# Redesigning an antibody interface against an LppP/LprE family lipoprotein

The target is an LppP/LprE family lipoprotein: MEPILGKGDGCELPASAVCWLTDHPQPGIVLVEFVDTHGRPHQLVGKSAYFGGELVPTSTYPRPTTIQCTIEDINDDIATVSTWWLTGGPDRTPFIFEVRRDILGSTDRHPPSI

The starting antibody Fv, numbered sequentially along each chain: VH: QVQLQESGPGLVKPSETLSLTCTVSGFSETNLLVHWVRQAPGKGLEWLGVIVGSIYEEYNTPFTSRLTISVDTSKNQFSLKLSSVTAADTAVYYCARQLHLVLDHWGQGTLVTVSS VL: EIVLTQSPDFQSVTPKEKVTITCRASQSASGNVHWYQQKPDQSPKLLIKHTDELESGIPSRFSGSGSGTDFTLTINSLEAEDAATYYCQQGKHIPPTFGQGTKLEIK

In silico complex, binder last:
């Protein structure tokens, strides 16, 4: 039985790792895609370790992965999530997405050490 | 509908810098992935580089010393600068959006002629 | 870098014929080969994505197939408007690479 996820919980947002971009900086950089609850596509770039699964240069792509997020708000069937590791803009703030709450999984992962 | 529009001077003198702009509209994704591709008259397609938002860029190896691709994310304007041009750089220059690993939308292209 | 080699470079074809264009990759590119049509003085137009998925609005006479290193674009019953140059493109790795093109002309 999956635990019930709510505001403040960590979660895994399903996504697709679509290709390996480069080996540097280590462990390497991947391109990840998903579609939000509004049908908008999102394309994210980050270190392979920031995503779920074991992403390596020799993996087959595209392949399933997850984005580690915190649930910031829930309104009916829509969750607002913020990314743990992926940041953008000049202030390097987390990305914020609206997604269906029923696709989110629980996580036992912890943030990587710097 | 996604639309891309290239613009810039059609004539550039040898040894000068070719400078082009691509403006993108009608998209909804968080990071635009925009490629630059050129085609010399009567020749095939030659990939120049890609930029992902303002966070990742890569150039085709022969161009790494001469080519800069950048973006102004507030305007969704992508820029290409190619320095020290010669007649061999005469081509139609395209920008194209990548989504789901395909270049699904292309601009109409702009011809740049390098001539004295 | 994945090098794509198309065959043939040029073909003179008769309307209603079946036309086959091949694309061979120097490394496996399964699922990640795309096909573009370019008519004179136009930008390339996506026809087939991900090896065998027909792009919306493209006539059903176009189809794609292949796996590993060998990929094929087929035009089942050629029409006069299909005279164009066709390119395959691999999207498995950045940098993306294009085949050298196949020009089809009507006899």
């Amino acid at each position: 039985m999956e635990p019930i996820l709510g505001k403040g919980d960590g979660c895994e947002l399903p996504a697709s790792a679509v290709c390996w971009l480069t080996d540097h900086p280590q462990p390497g950089i991947v391109l990840v895609e998903f579609v939000d609850t509004h049908g908008r596509p999102h394309q994210l770039v980050g270190k392979s370790a920031y995503f779920g699964g074991e992403l390596v240069p020799t993996s087959t792509y595209p392949r399933p992965t997850t984005i580690q997020c915190t649930i910031e708000d829930i309104n009916d069937d829509i969750a607002t999530v913020s990314t743990w590791w992926l940041t953008g803009g000049p202030d390097r703030t987390p990305f914020i997405f609206e997604v269906r709450r029923d696709i989110l999984g629980s996580t036992d992962r912890h943030p990587p050490s710097i | 509908q996604v639309q891309l529009q290239e613009s810039g001077p059609g004539l550039v003198k040898p040894s000068e810098t070719l400078s082009l702009t691509c403006t993108v509209s009608g998209f909804s994704e968080t990071n635009l992935l925009v490629h630059w591709v050129r085609q010399a008259p009567g020749k095939g397609l030659e990939w120049l580089g890609v930029i992902v938002g303002s966070i990742y860029e890569e150039y085709n190896t022969p161009f790494t010393s001469r080519l800069t691709i950048s973006v102004d994310t507030s305007k969704n304007q992508f820029s290409l600068k190619l320095s020290s041009v010669t007649a061999a750089d005469t081509a139609v220059y395209y920008c194209a959006r990548q989504l789901h690993l395909v270049l699904d939308h292309w601009g109409q292209g702009t011809l740049v002629t390098v001539s004295s | 870098e994945i090098v794509l080699t198309q065959s043939p470079d040029f073909q003179s074809v008769t309307p209603k014929e079946k036309v086959t264009i091949t694309c061979r990759a120097s490394q496996s590119a399964s699922g990640n080969v795309h096909w573009y049509q370019q008519k004179p003085d136009q930008s390339p137009k996506l026809l087939i994505k991900h090896t065998d998925e027909l792009e919306s609005g493209i006539p059903s006479r176009f189809s794609g197939s292949g796996s590993g290193t060998d990929f094929t674009l087929t035009i089942n019953s050629l029409e006069a408007e299909d005279a164009a140059t066709y390119y395959c493109q691999q999207g498995k790795h950045i940098p993306p690479t294009f085949g050298q093109g196949t020009k089809l002309e009507i006899k």

Every structure and effect described here is predicted, and none rests on a binding measurement.

## Heavy-chain Leu99 to His

Heavy-chain Leu99 rests against target Pro41 and Gln43. What happens if histidine takes its place?

The replacement is predicted to be strongly deleterious, and no reliable binding arrangement emerges. A polar ring probably suits this spot less than an aliphatic side chain does.

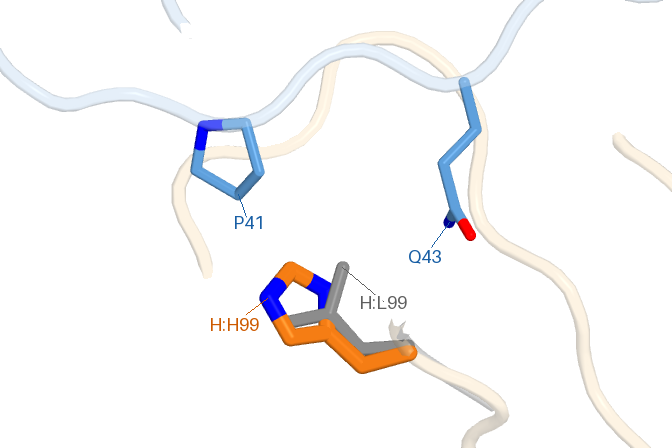
Heavy-chain Leu99 (gray) to His (orange), with target Pro41 and Gln43 (blue). These views use one predicted model apiece and draw its polar contacts as dashes; the text goes by what most predictions agree on, which may be fewer bonds.

## Heavy-chain Leu99 to Thr

How does the smaller threonine fare against the same target Pro41 and Gln43?

It is predicted to be deleterious, though less severely, and the antibody's placement is again uncertain. Threonine may offer too little nonpolar surface.

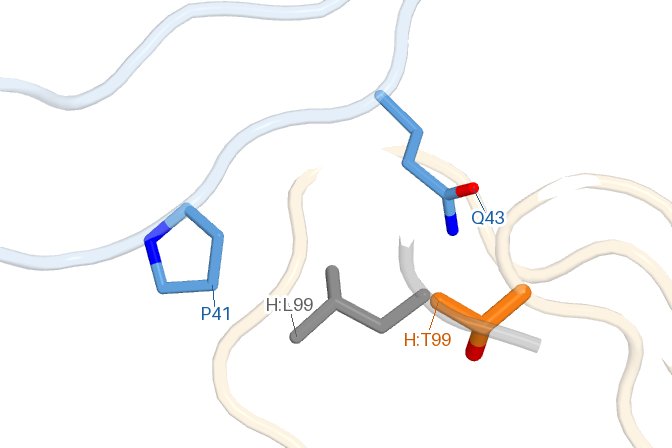
Heavy-chain Leu99 to Thr, beside target Pro41 and Gln43.

## Heavy-chain Gln98 to Thr and His100 to Asp, light-chain Asn32 to Val

Heavy-chain Gln98 hydrogen-bonds through its backbone to target Gln43, heavy-chain His100 bonds to target Glu33, and light-chain Asn32 grazes target Tyr61. What if all three change?

The combination is predicted to be strongly deleterious, with no dependable complex. The aspartate may repel target Glu33, though the replacements cannot be judged separately.

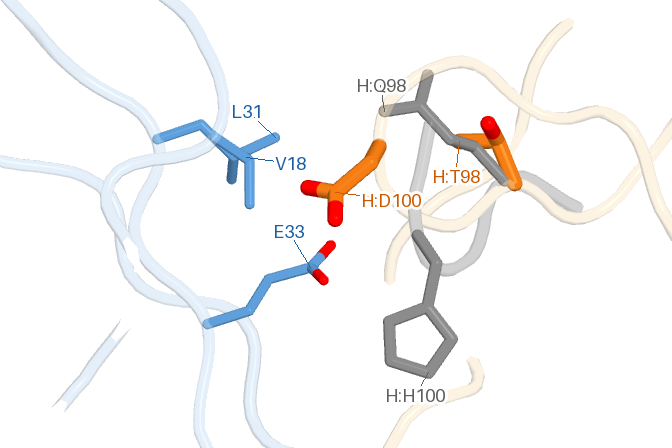
Heavy-chain His100 to Asp and Gln98 to Thr, with target Val18, Leu31 and Glu33.

## Heavy-chain Asn31 to Asp, Tyr56 to Asn and Glu58 to Asp

In the heavy chain, Asn31 hydrogen-bonds with target Gln43, Tyr56 leans on target Leu21, and Glu58 has no steady partner. How do these polar replacements compare?

Together they are predicted to be deleterious, leaving the contacts unresolved. Losing the hydrogen-bond donor of the Asn31 side chain is one possible cause.

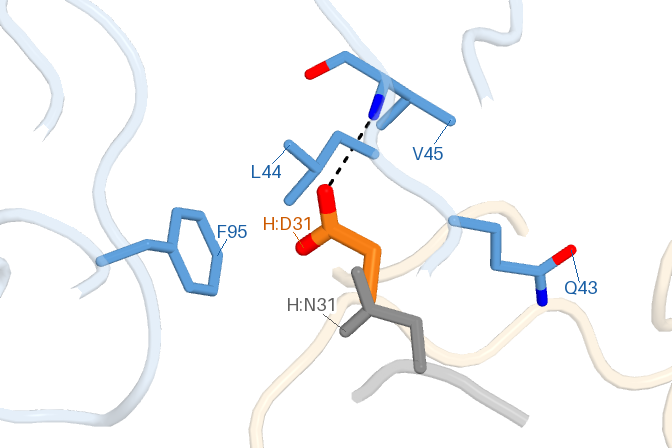
Heavy-chain Asn31 to Asp, near target Gln43, Leu44, Val45 and Phe95.

## Heavy-chain Ser28 to Gln, Tyr56 to Met and Leu101 to Val

On the heavy chain, Ser28 meets target Arg40, Tyr56 meets target Leu21, and Leu101 covers target Val18 and Cys19. Does exchanging them matter?

This candidate is predicted to be neutral and is not kept. Gln28 only skims the target and Val101 loses target Cys19, but Met56 reaches target Leu21 and Thr22, while light-chain Asn32 bonds to the target Tyr61 backbone. Gains and losses may cancel.

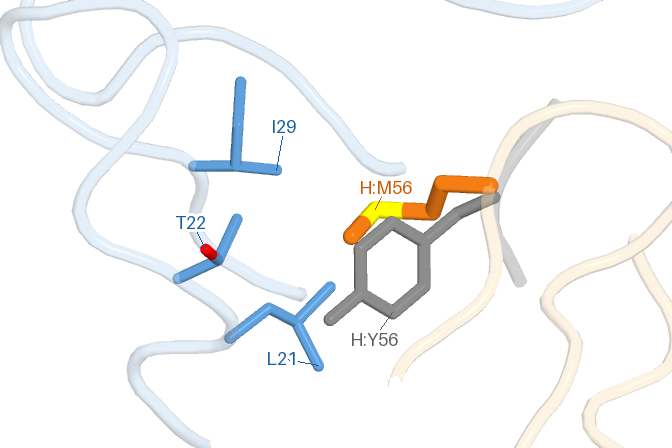
Heavy-chain Tyr56 to Met, with target Leu21, Thr22 and Ile29.

## Heavy-chain Ser28 to Trp, Thr30 to Leu and Tyr56 to Ala

Heavy-chain Thr30 hydrogen-bonds to target His42 and touches Phe95, while heavy-chain Ser28 and Tyr56 meet target Arg40 and Leu21. What does redistributing their bulk do?

The effect is predicted to be deleterious. The antibody shifts: its Trp28 lies on target Pro41 and His42, its Leu30 retains only target Phe95, and its Ala56 scarcely makes contact. Heavy-chain Glu58 gains a bond to target Thr22, but heavy-chain Asn31 loses one to target Gln43. The added bulk may displace the first heavy-chain loop.

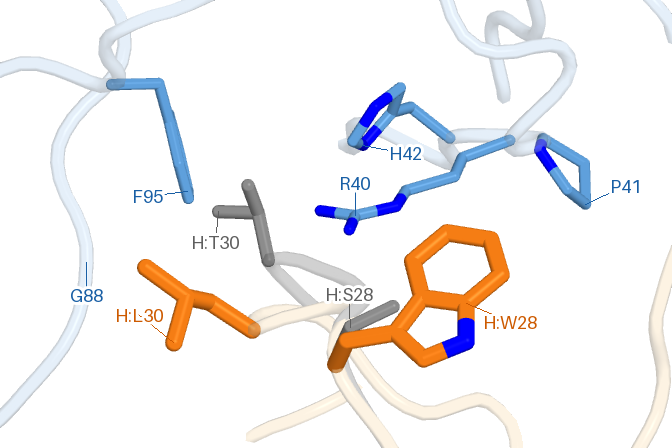
Heavy-chain Thr30 to Leu and Ser28 to Trp, near target Arg40, Pro41, His42 and Phe95.

## Heavy-chain Glu29 to Ala and His100 to Arg, light-chain Lys92 to Tyr

Heavy-chain Glu29 touches target Pro41, heavy-chain His100 bonds to target Glu33, and light-chain Lys92 brushes target Cys19. What follows from altering their charges?

The candidate is predicted to be strongly deleterious and has no trustworthy placement. Arginine could complement target Glu33 in charge, so its shape or the other replacements may be responsible.

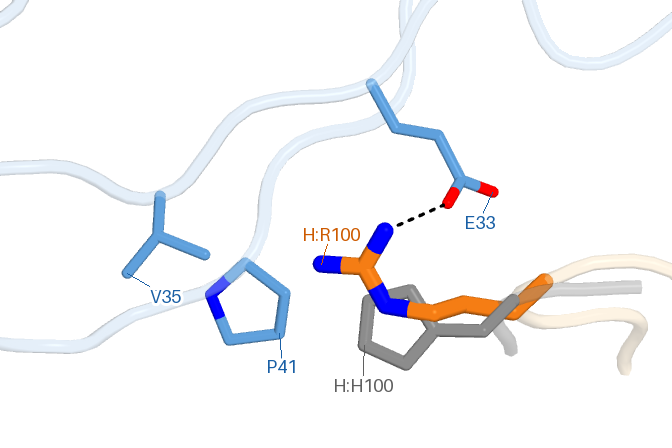
Heavy-chain His100 to Arg, with target Glu33, Val35 and Pro41.

## Heavy-chain Thr30 to His

What if heavy-chain Thr30, beside target His42 and Phe95, alone becomes histidine?

This is predicted to be neutral, so the parent sequence stays. The ring lies against target Phe95 and Phe97, perhaps offsetting lost heavy-chain bonds to target His42 and Gln43 and lost contact with Pro41.

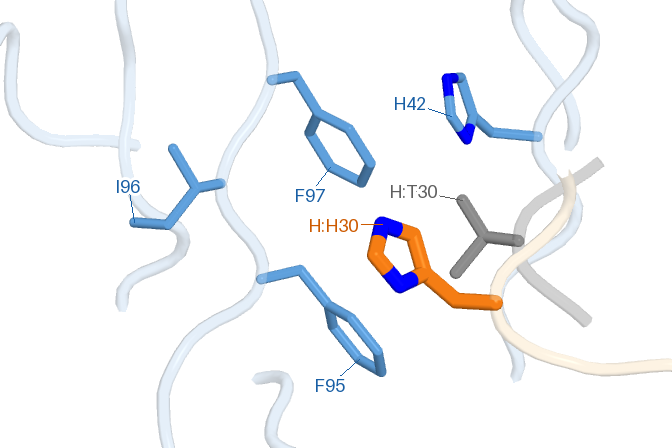
Heavy-chain Thr30 to His, near target His42, Phe95 and Phe97.

## Heavy-chain Leu33 to Thr

Heavy-chain Leu33 sits against target Leu31 and Gln43. How does a shorter side chain with a hydroxyl compare?

Threonine is predicted to be beneficial and enters the parent sequence. It hydrogen-bonds to target Gln43, and heavy-chain Val52 now meets target Leu31, although heavy-chain Thr30 and Asn31 surrender some contacts. The compact shape may matter as much as the new bond.

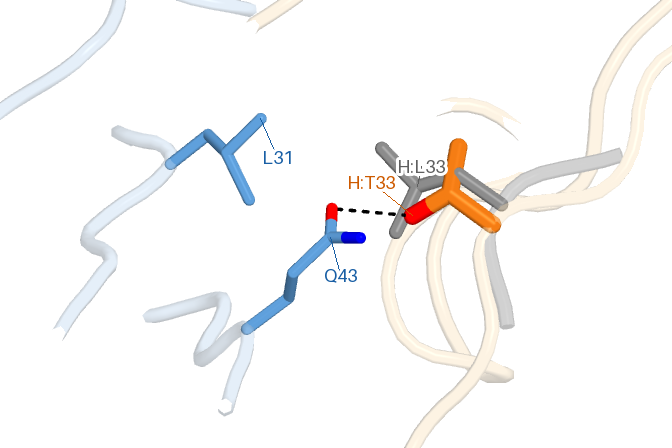
Heavy-chain Leu33 to Thr, with target Leu31 and Gln43.

## Heavy-chain Thr33 to Asn, light-chain Lys92 to Glu and Ile94 to Thr

Heavy-chain Thr33 bonds to target Gln43, light-chain Lys92 grazes target Cys19, and light-chain Ile94 covers target Cys19 and Leu21. What comes of replacing them together?

The set is predicted to be strongly deleterious, without a credible complex. Asparagine may fit poorly, or light-chain Thr94 may supply too little hydrophobic surface.

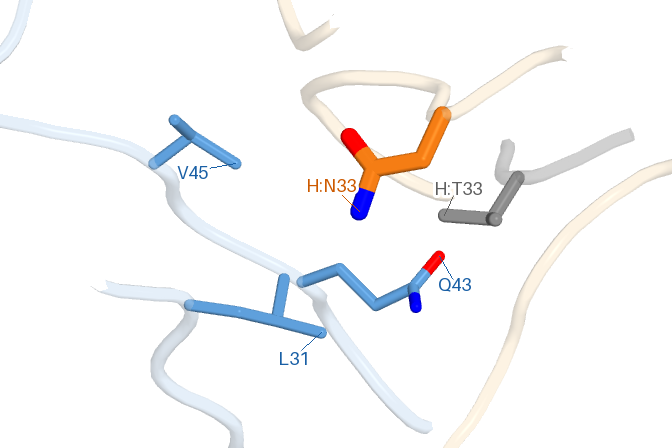
Heavy-chain Thr33 to Asn, beside target Leu31, Gln43 and Val45.

## Heavy-chain Asn31 to Tyr, Leu99 to Ile and His100 to Phe

In the heavy chain, Asn31 bonds to the target Gln43 backbone and touches target Phe95, Leu99 meets target Pro41 and Gln43, and His100 bonds to target Glu33. How do two aromatics and a leucine isomer fare?

They are predicted to be beneficial, and all join Thr33 in the parent sequence. Tyr31 pairs backbone to backbone with target Gln43 and covers target Leu44, Val45 and Phe95. Ile99 keeps leucine's partners. Phe100 retains the backbone bond to target Glu33 while lying along target residues 33 to 35.

Heavy-chain Thr30 also gains contacts, whereas heavy-chain Val52 and Leu101 lose some. Broader nonpolar burial probably helps, but no single replacement can take the credit.

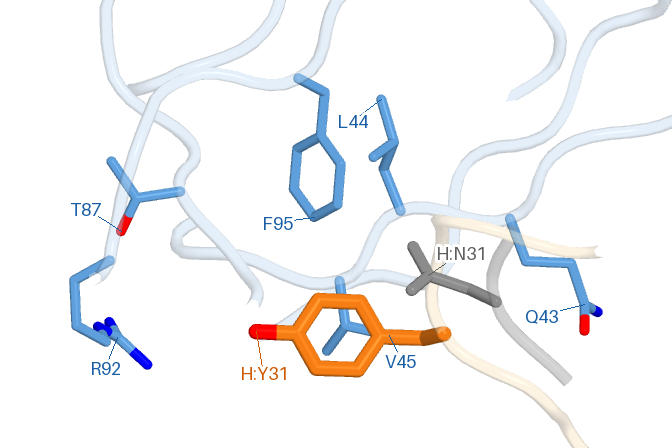
Heavy-chain Asn31 to Tyr, with target Gln43, Leu44, Val45 and Phe95.

## Heavy-chain Thr30 to Gly and Thr33 to Val, light-chain Asn32 to Phe

Heavy-chain Thr30 now nestles among target His42, Leu44, Phe95 and Phe97. Both threonines bond to target Gln43, and light-chain Asn32 skims target Pro62. What if these polar side chains go?

The result is predicted to be strongly deleterious. Heavy-chain Val33 meets target Leu31 and Gln43, and light-chain Phe32 meets target Pro62, but heavy-chain Gly30 hardly engages anything. Stripping position 30 is a plausible cause.

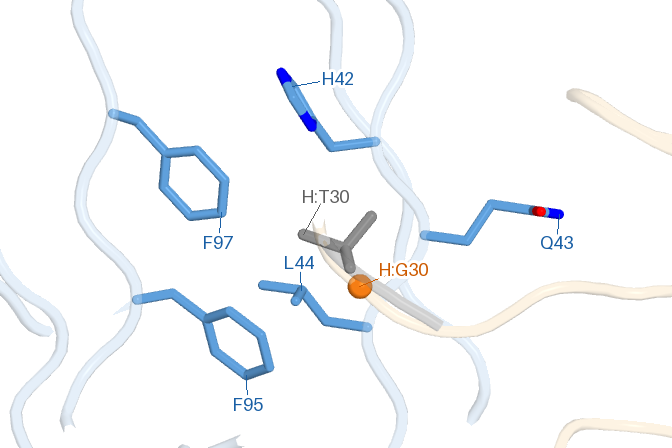
Heavy-chain Thr30 to Gly, among target His42, Gln43, Leu44, Phe95 and Phe97.

## Heavy-chain Glu29 to Gln

Heavy-chain Glu29 now only brushes target Phe95. Does its charge matter?

Removing it is predicted to be neutral, and the parent sequence stands. Heavy-chain Tyr56 loses a bond to the target Leu21 backbone, but Gln29 makes the same faint contact, suggesting a peripheral position.

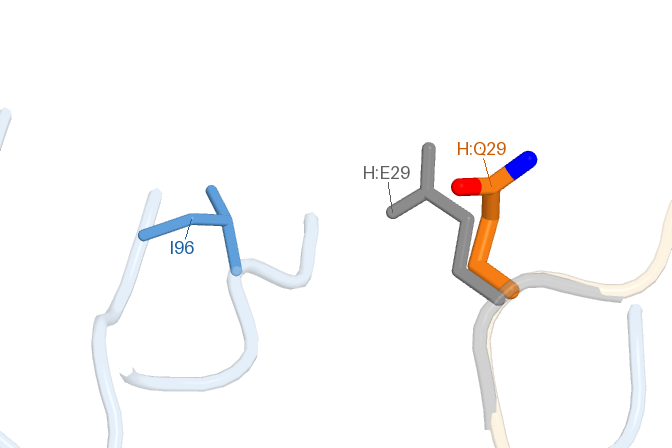
Heavy-chain Glu29 to Gln, near target Ile96.

## Heavy-chain Gln98 to Asn

Heavy-chain Gln98 bonds to target Gln43 through its backbone. What does shortening its side chain by one carbon do?

The change is predicted to be strongly deleterious. That bond survives, yet heavy-chain Tyr31 loses its hold on target Gln43, Leu44 and Val45, while some packing appears elsewhere. Glutamine may support the neighboring loop from within the antibody.

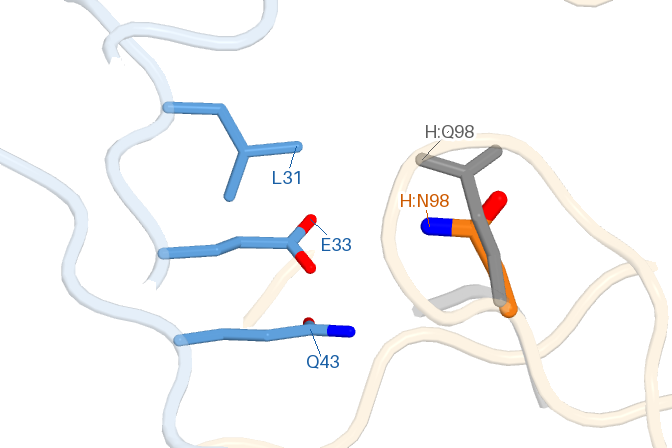
Heavy-chain Gln98 to Asn, with target Leu31, Glu33 and Gln43.

## Heavy-chain Thr33 to Val, light-chain Ala29 to Val and Pro95 to Arg

Heavy-chain Thr33 hydrogen-bonds to target Gln43, while neither light-chain residue has a steady target partner. How does this trio of replacements compare?

It is predicted to be neutral and is not adopted. Heavy-chain Val33 rests on target Leu31 and Gln43, suggesting that shape can stand in for hydrogen bonding. That points toward heavy-chain Gly30 or light-chain Phe32 as the trouble in the earlier Val33 candidate.

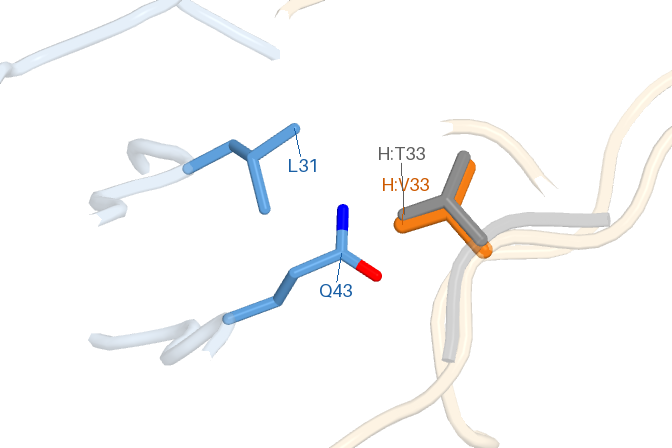
Heavy-chain Thr33 to Val, beside target Leu31 and Gln43.

## Heavy-chain Glu29 to Gln, Glu58 to Asp and Gln98 to Asn

On the heavy chain, Glu29 grazes target Phe95, Glu58 has no lasting contact, and Gln98 bonds to target Gln43. What do three conservative replacements add up to?

Their sum is predicted to be strongly deleterious. Their own contacts are unchanged, but heavy-chain Tyr31 leaves target Leu44 and heavy-chain Tyr56 loses its bond to target Leu21. Asn98 is the likely cause, given its effect alone.

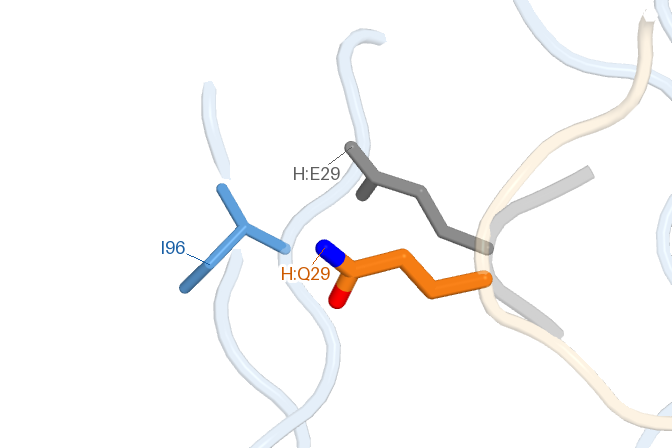
Heavy-chain Glu29 to Gln, with target Ile96.

## The resulting design and what the target wants

The best design carries heavy-chain Asn31 to Tyr, Leu33 to Thr, Leu99 to Ile and His100 to Phe. It has a confidently modelled interface and is predicted to be far better than the start.

Its sequence: VH: QVQLQESGPGLVKPSETLSLTCTVSGFSETYLTVHWVRQAPGKGLEWLGVIVGSIYEEYNTPFTSRLTISVDTSKNQFSLKLSSVTAADTAVYYCARQIFLVLDHWGQGTLVTVSS VL: EIVLTQSPDFQSVTPKEKVTITCRASQSASGNVHWYQQKPDQSPKLLIKHTDELESGIPSRFSGSGSGTDFTLTINSLEAEDAATYYCQQGKHIPPTFGQGTKLEIK

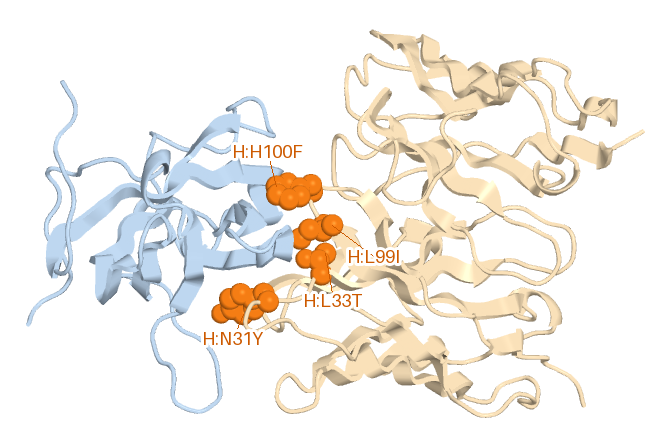
The final complex, with the target pale blue, the antibody pale orange and the changed side chains as orange spheres.

The predictions favor an interface centered on target Gln43, which hydrogen-bonds with heavy-chain positions 30, 31, 33 and 98, surrounded by nonpolar packing. In the heavy chain, they favor a small branched residue at 33, glutamine at 98, and leucine or isoleucine at 99. Aromatics at 31 and 100, tested only together, cover the target around Leu44 and Val35, while Thr30 reaches target Phe95 and Phe97. Heavy-chain Tyr56 and Leu101 and light-chain Ile94 supply hydrophobic contact with target Leu21, Val18 and Cys19, respectively.

The predictions most clearly disfavor polar residues at heavy-chain 99 and shortening heavy-chain Gln98. With less certainty, since these came in combinations, they also disfavor charge at heavy-chain 100, glycine at heavy-chain 30 and small residues at heavy-chain 56.